The target is a bacterial MoaD family protein.

Target sequence: MPTVRIPTPLRKLTDGQSEVAVEGDDLRTVVGNLDAAHPGLGDRLLDENGQLRRFVNVFVRDEDVRFQDGLDTRVEERDTVSIVPAVAGGA

Starting nanobody sequence: EVQLVESGGGQVETGGSLRLSCQASGSISSIYFMAWFRQRPGKEREFVATILGEDGRTTYGSSVKGRFTISRDNAKSTVYLQMNSLKPEDTAVYYCYALGYRGGSWGQGTQVTVSS

Backbone model:
Amino acid sequence: MPTVRIPTPLRKLTDGQSEVAVEGDDLRTVVGNLDAAHPGLGDRLLDENGQLRRFVNVFVRDEDVRFQDGLDTRVEERDTVSIVPAVAGGA
Amino acid sequence: EVQLVESGGGQVETGGSLRLSCQASGSISSIYFMAWFRQRPGKEREFVATILGEDGRTTYGSSVKGRFTISRDNAKSTVYLQMNSLKPEDTAVYYCYALGYRGGSWGQGTQVTVSS
């Protein structure tokens, strides 16, 4: 399962975990499974149109998914998905 | 206000097949993600399958890959789970899940029992 790195402001939704594992072979499935396991994460990552929020950066294999296929970016079993708030200074 | 109704559960012998359905209704235009999960006795809920995107890309949990097939009928707002080569360890309550604007919703579940 890919590993998702959870930024500090969101760790209240993951019981304090800095990393969680969910199944998914693309970012859209990973985000859906994140919310299913940790309710609220979907709202923090997606806007009302189901697109990544402008203030949230997501990296797969150390590249911003906006320079890949966005939510359709493929995610492999050994990949790390990093969620990074664009304007984060603290929780 | 998305309502999810699962159906198609029941009892079947090892090696048998079942087809589950999940029909969504209500504010369905806001749904970004639909999937099947299951909860085996004494276990936490686990991911089973999803079908996403305009191209219908599918993803499966490792324990069901190759045996289960997810499909959808967008005109009926329904996803299906074809379960083949069933094993006793597939015995679980199967839940439909939808994530949309303002959060996720779960169905009430449908029991699948696979006898040895």
């Amino acid at each position: 399962m890919p590993t998702v790195r959870i930024p500090t402001p969101l760790r209240k939704l993951t019981d304090g975990q800095s990393e969680v594992a969910v199944e998914g072979d693309d970012l859209r499935t990973v985000v859906g499974n994140l919310d299913a396991a940790h309710p609220g994460l979907g709202d923090r990552l997606l806007d009302e149109n189901g697109q990544l929020r402008r203030f949230v950066n997501v990296f797969v294999r150390d590249e911003d998914v906006r320079f890949q296929d966005g939510l359709d970016t493929r995610v492999e079993e050994r990949d790390t998905v990093s969620i990074v708030p664009a304007v984060a200074g603290g929780a | 206000e998305v309502q999810l109704v699962e159906s198609g559960g029941g009892q079947v012998e090892t090696g048998g097949s079942l087809r589950l359905s999940c029909q969504a209704s209500g504010s369905i235009s806001s749904i970004y993600f639909m999937a099947w999960f299951r909860q085996r006795p004494g276990k936490e809920r686990e991911f089973v399958a999803t079908i996403l995107g305009e191209d219908g890309r599918t993803t499966y949990g490792s324990s069901v890959k190759g045996r289960f097939t997810i499909s959808r009928d967008n005109a009926k707002s329904t996803v299906y789970l074809q379960m083949n080569s069933l094993k006793p360890e597939d015995t679980a309550v199967y839940y439909c899940y939808a994530l949309g604007y303002r959060g996720g919703s779960w169905g009430q579940g449908t029991q699948v029992t696979v006898s040895s």

All structures and binding effects here are computed rather than measured, so they may be mistaken.

The binder's Gly53 (numbered sequentially along the chain) sits in CDR2 and makes no lasting contact with the target. If we introduce G53S, does predicted binding go down? Yes, it drops. Serine finds no partner either, while the binder's Thr50 and Leu52 lose touch with target Thr29, and its Arg57 comes near the like-charged target Arg28. The loop may need glycine's flexibility, so the starting design remains the baseline.

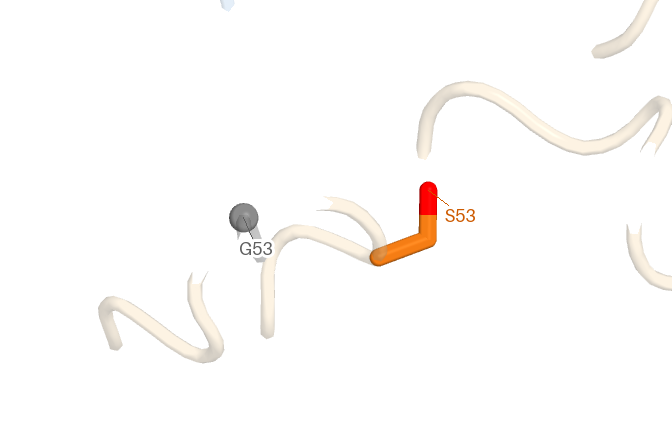
G53S, with the old binder laid onto the new pose and no target residue near enough to draw; close-ups show old side chains in gray, new ones in orange and target residues in blue. Only one of the repeated predictions is pictured each time, with dashes for its possible hydrogen bonds; the text follows the consensus of the predictions, so the two can differ.

The binder's Thr50, in CDR2, rests on target Thr29, and its Tyr97, in CDR3, hydrogen-bonds to target Asp35 and lies against Ala36. How would you characterise the predicted effect of T50N with Y97D? Binding is severely impaired, and the variant cannot be placed reliably on the target. Putting a negative charge near Asp35 is a plausible cause, though either mutation could be responsible.

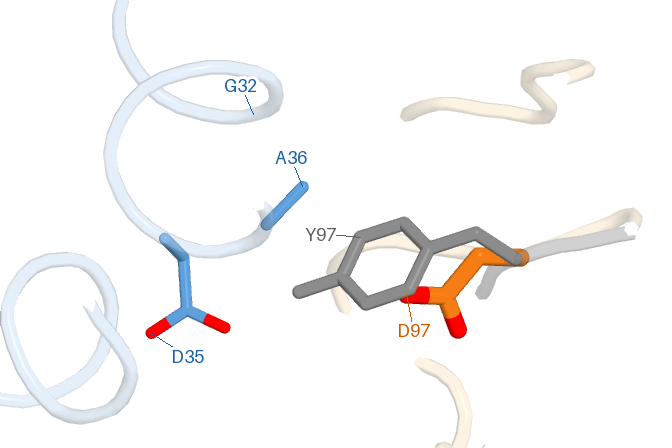
Y97D laid onto the baseline's pose, with target Gly32, Asp35 and Ala36.

In CDR1, Phe33 covers the target's helical Thr29 and Gly32, while Leu52 in CDR2 leans on target Arg28 and Thr29. Can you say whether F33L with L52R raises predicted binding? It doesn't; it lowers it sharply, leaving no dependable pose. Leucine may cover the helix less well than a flat ring, but this round cannot separate the mutations.

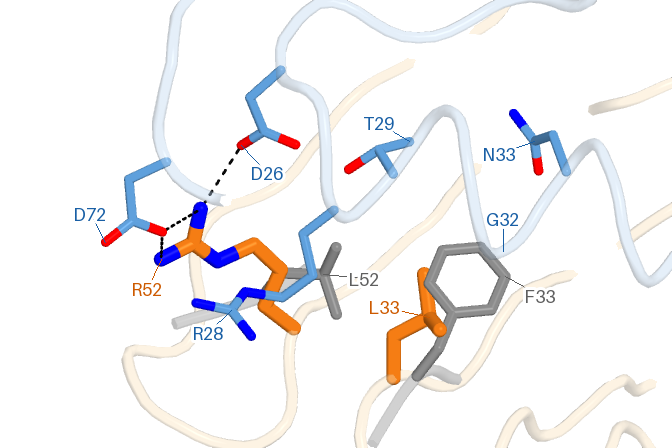
F33L and L52R, with target Asp26, Arg28, Thr29, Gly32, Asn33 and Asp72.

The binder's Tyr97 meets target Asp35 and Ala36, and its CDR3 neighbour Leu99 also presses against Asp35. Does the Y97S and L99Q variant represent a predicted improvement? No, a large regression, with no clear binding position. Together the mutations remove a ring and a hydrophobic side chain, which probably leaves this part of the helix poorly covered.

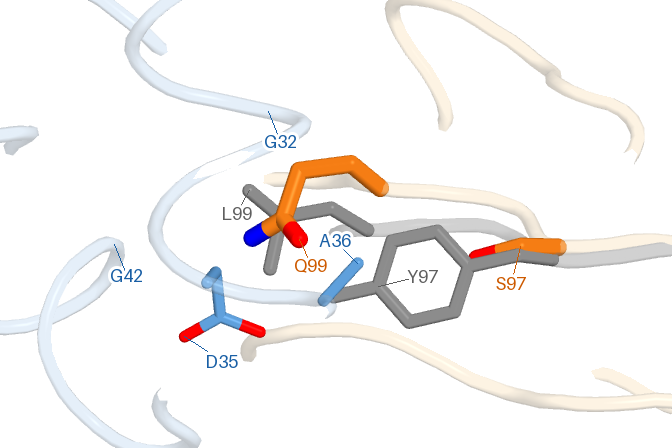
Y97S and L99Q laid onto the baseline's pose, with target Gly32, Asp35, Ala36 and Gly42.

The binder's Leu52 touches target Arg28 and Thr29, and its Tyr101, in CDR3, touches target Glu48. Suppose L52R and Y101K were present: would the nanobody be predicted to bind more poorly? No, it is expected to bind better, and this becomes the baseline. Arg52 forms salt bridges with target Asp26 and Asp72 despite lying near Arg28, Lys101 stays against Glu48, and the binder's Arg57 gains a salt bridge to target Asp25. Positive charge seems to suit these acidic loops, although neither mutation can be credited alone. Since L52R is tolerated here, F33L becomes the likelier cause of the third round's result.

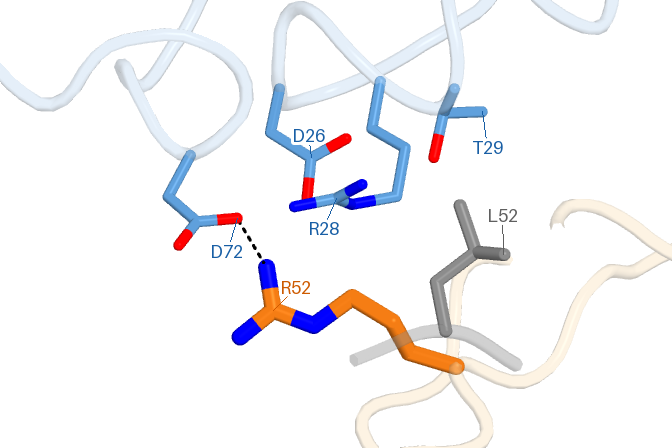
L52R, with target Asp26, Arg28, Thr29 and Asp72.

The binder's Leu99 lies against target Asp35. If we introduce L99N, does modelled binding go down? Yes, it drops steeply, and no trustworthy pose emerges. Asparagine is close to leucine in size but polar, which suggests that hydrophobic packing matters here.

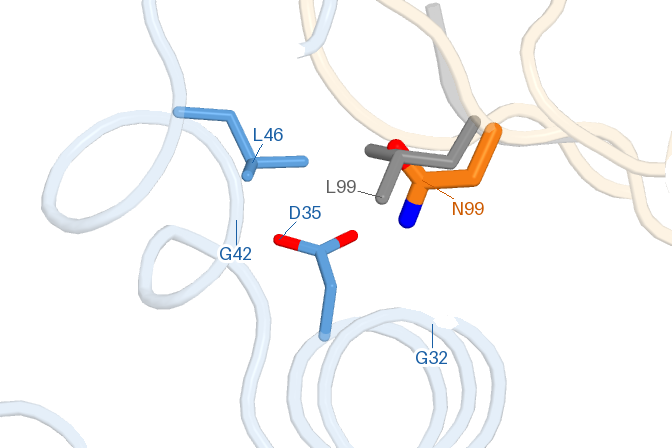
L99N laid onto the baseline's pose, with target Gly32, Asp35, Gly42 and Leu46.

With Leu99 still resting on target Asp35, how would you characterise the predicted effect of L99K? Binding is heavily impaired, and the binder's placement is uncertain. Lysine could in principle pair with aspartate, but that apparently does not make up for losing leucine's branched, nonpolar surface.

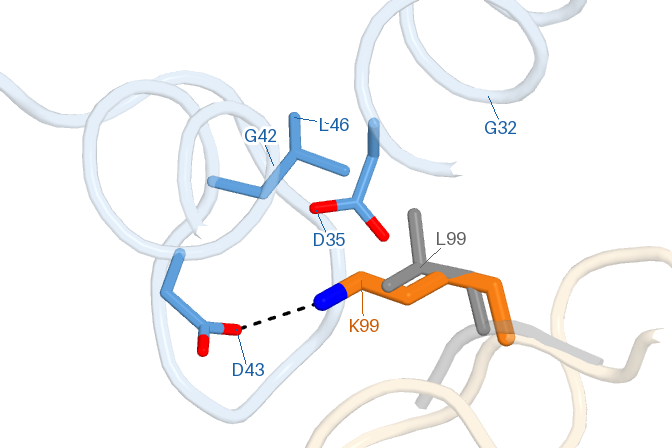
L99K, with target Gly32, Asp35, Gly42, Asp43 and Leu46.

The binder's Lys101 sits against target Glu48. Can you say whether K101R raises predicted binding? It doesn't; binding is essentially flat, and the baseline keeps lysine. Arginine preserves the contact and adds a hydrogen bond to the Glu48 backbone, which may be worth little if water can serve as well.

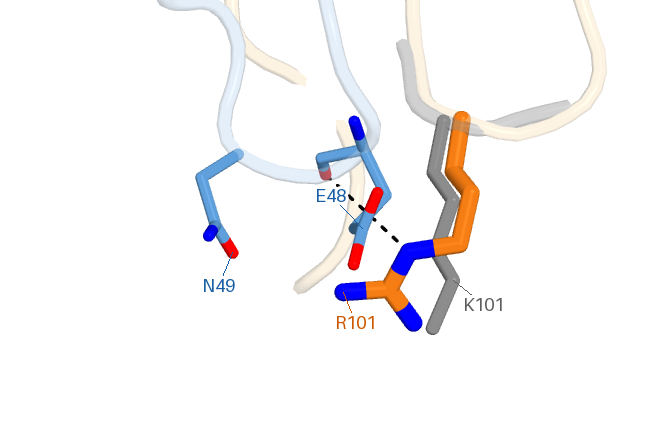
K101R, with target Glu48 and Asn49.

Tyr32 in CDR1 lies on the target loop at Leu46, Asn49 and Gly50. Arg57 in CDR2 forms salt bridges with target Asp25 and Asp26, close to the like-charged Arg74. Does the Y32W and R57L variant represent a predicted improvement? No, a regression. Tryptophan extends its reach to target Asp47 and Glu48, but Leu57 has no stable contact. The lost salt bridges may outweigh the broader packing, though tryptophan itself could also be a poor fit.

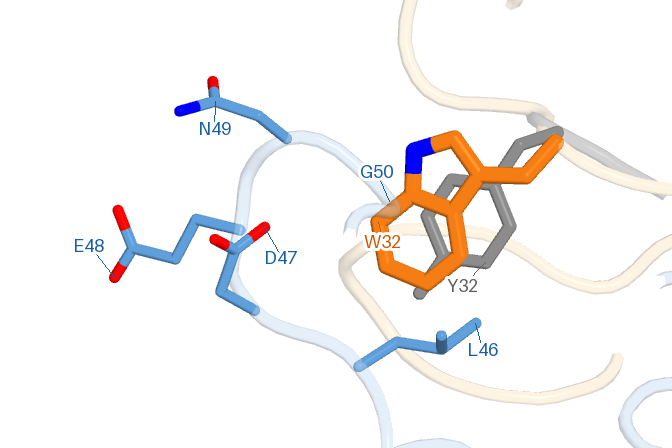
Y32W, with the target loop from Leu46 to Gly50.

The baseline's Arg57 pairs with target Asp25 and Asp26. Suppose R57F alone were present: would this be a poorer binder in the model? Yes, a poorer one. Phenylalanine only rests against Asp25. Both uncharged replacements give up the salt bridges, so this acidic spot probably calls for a positive charge.

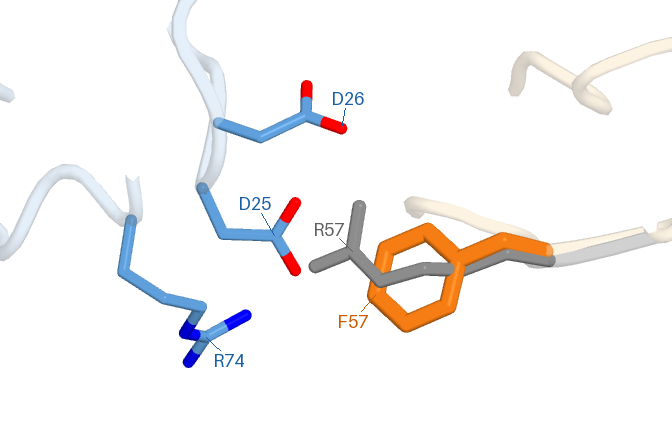
R57F, with target Asp25, Asp26 and Arg74.

Thr59 in CDR2 hydrogen-bonds to target Asp25 and nestles against it and Thr29. If we introduce T59P, does predicted binding go down? Yes, by a wide margin. Proline still touches Asp25 but loses the hydrogen bond and the Thr29 contact. It has neither a hydroxyl nor a backbone NH to donate, and its rigid ring may also distort the strand.

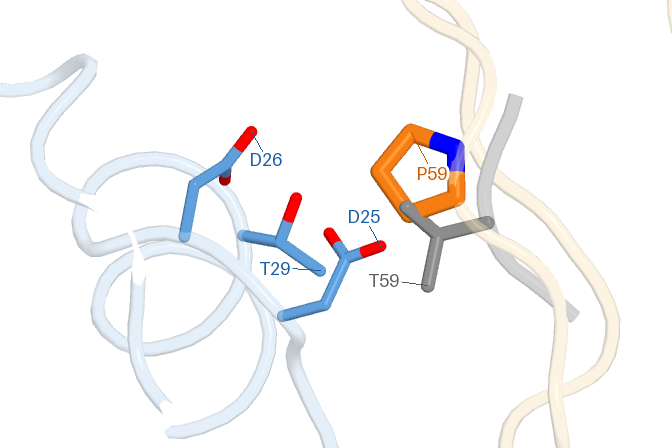
T59P, with target Asp25, Asp26 and Thr29.

The binder's Tyr32 contacts target Leu46, Asn49 and Gly50. How would you characterise the predicted effect of Y32F? Binding improves, and the mutation joins the baseline. The ring keeps Asn49 and Gly50 and trades Leu46 for Glu48. Dropping the hydroxyl may let it settle more comfortably on the loop, though the contacts alone do not explain the gain.

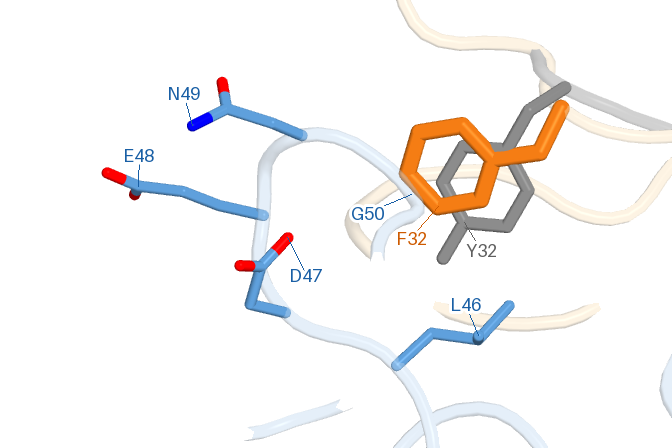
Y32F, with target Leu46, Asp47, Glu48, Asn49 and Gly50.

The binder's Leu99 remains in contact with target Asp35. Can you say whether L99D raises predicted binding? It doesn't; it lowers it greatly, and no convincing pose is found. Repulsion from Asp35 may contribute, but neutral and positive replacements fare badly too, so the shared problem is probably the loss of hydrophobic packing.

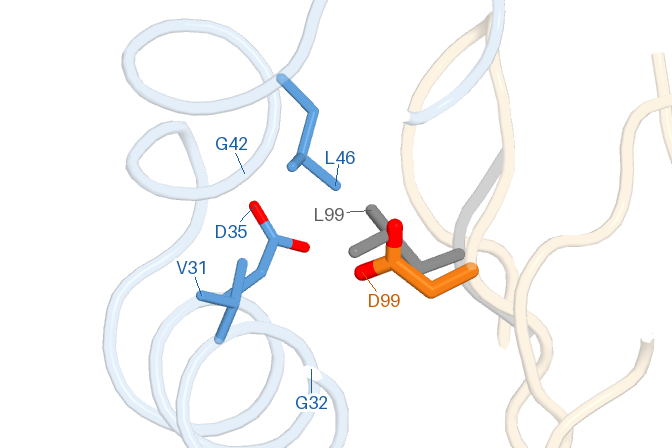
L99D laid onto the baseline's pose, with target Val31, Gly32, Asp35, Gly42 and Leu46.

The binder's Phe33 lies over target Thr29 and Gly32. Does the F33Y variant represent a predicted improvement? Yes, and it is carried forward as the baseline. Tyrosine keeps the packing and adds a hydrogen bond to target Asn33, although the binder's Thr50 slips away from Thr29. Here a hydroxyl has a partner within reach, which likely accounts for the gain.

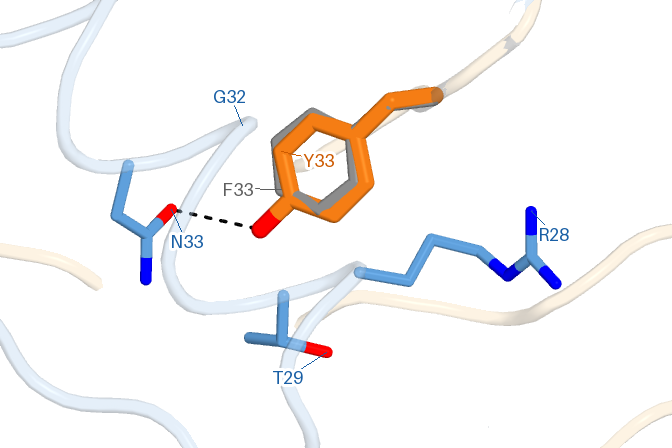
F33Y, with target Arg28, Thr29, Gly32 and Asn33.

The binder's Tyr33 now covers target Thr29 and Gly32 and bonds to Asn33, while its Thr59 touches and hydrogen-bonds to target Asp25. Suppose Y33H and T59Y were present: would the model expect a poorer binder? Yes, a poorer one. Histidine keeps the same partners, and Tyr59 spreads along target Glu23, Gly24 and Asp25, moving its hydrogen bond to Glu23. The smaller ring at 33 or the lost bond to Asp25 could be the cost, but the two are not tested separately.

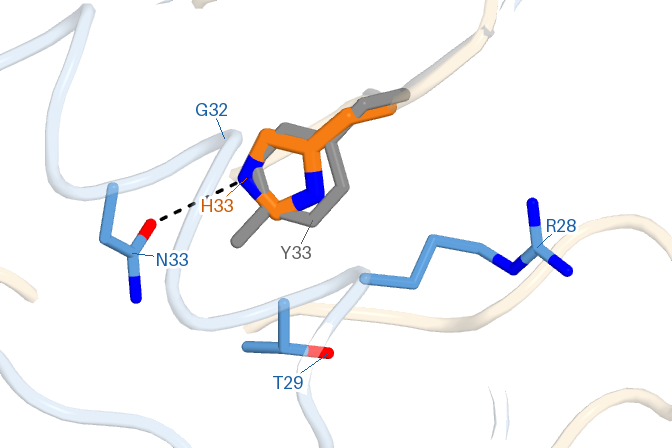
Y33H, with target Arg28, Thr29, Gly32 and Asn33.

The binder's Arg52 lies against target Arg28 and forms a salt bridge with Asp72, and its Lys101 touches target Glu48. If we introduce R52Y and K101Y, does predicted binding go down? Yes, it drops. Tyr52 contacts Arg28 and hydrogen-bonds to target Asp26, and Tyr101 touches target Asp47 and Glu48. However, the Asp72 salt bridge is gone, as is the one between the binder's Arg57 and target Asp25. Removing positive charge from an acidic interface probably hurts, though each mutation's share is unknown.

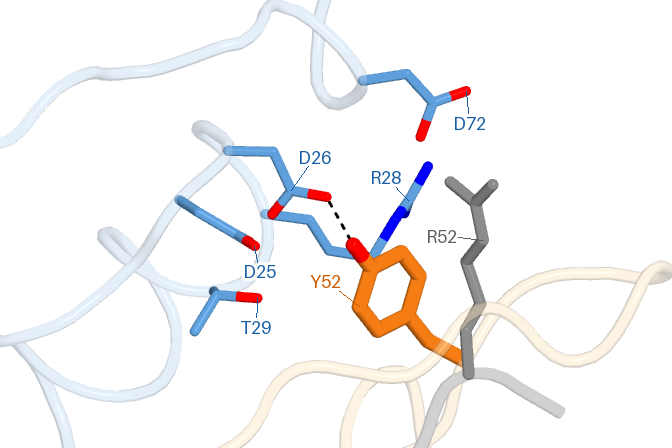
R52Y, with target Asp25, Asp26, Arg28, Thr29 and Asp72.

The baseline's Lys101 rests on target Glu48. How would you characterise the predicted effect of K101M? Binding is about unchanged, so lysine stays. Methionine makes the same contact, and the binder's Thr50 returns to target Thr29. Charge therefore seems dispensable at 101, which hints that position 52 matters more in the rounds that change both.

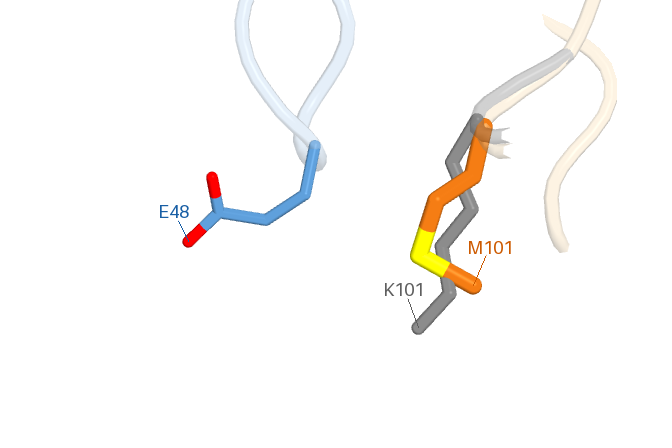
K101M, with target Glu48.

The best design overall carries Y32F, F33Y, L52R and Y101K. It has a confidently modelled interface and is predicted to bind far better than the starting nanobody.

Final sequence: EVQLVESGGGQVETGGSLRLSCQASGSISSIFYMAWFRQRPGKEREFVATIRGEDGRTTYGSSVKGRFTISRDNAKSTVYLQMNSLKPEDTAVYYCYALGKRGGSWGQGTQVTVSS

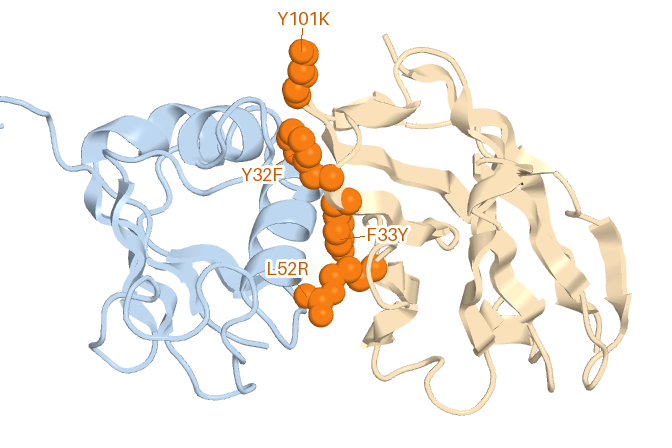
The final complex, with the target in pale blue, the binder in pale orange and side chains that differ from the start as orange spheres.

Against this target, the predictions favor ring-shaped and hydrophobic side chains over the helix. The binder's Tyr33 covers target Thr29 and Gly32 while bonding to Asn33, its Tyr97 engages Asp35 and Ala36, and its Leu99 packs against Asp35. The framework adds untested contacts, with Phe37 and Trp106 on target Ala36, and Phe47 on target Glu23 and Asn33.

At the acidic loops, the predictions favor arginine at binder positions 52 and 57, facing target Asp72, Asp25 and Asp26, with Thr59 donating a hydrogen bond to Asp25. On the target loop from Glu48 to Gly50, phenylalanine is preferred to tyrosine at binder position 32, while position 101 accepts lysine, arginine or methionine about equally.

The changes to avoid in the binder, on these predictions, are polar or charged residues at 99, proline at 59, loss of the positive charge at 57 and serine in place of Gly53. Replacing Tyr97 or shrinking the side chain at 33 also looks risky, although those mutations are only tried alongside others.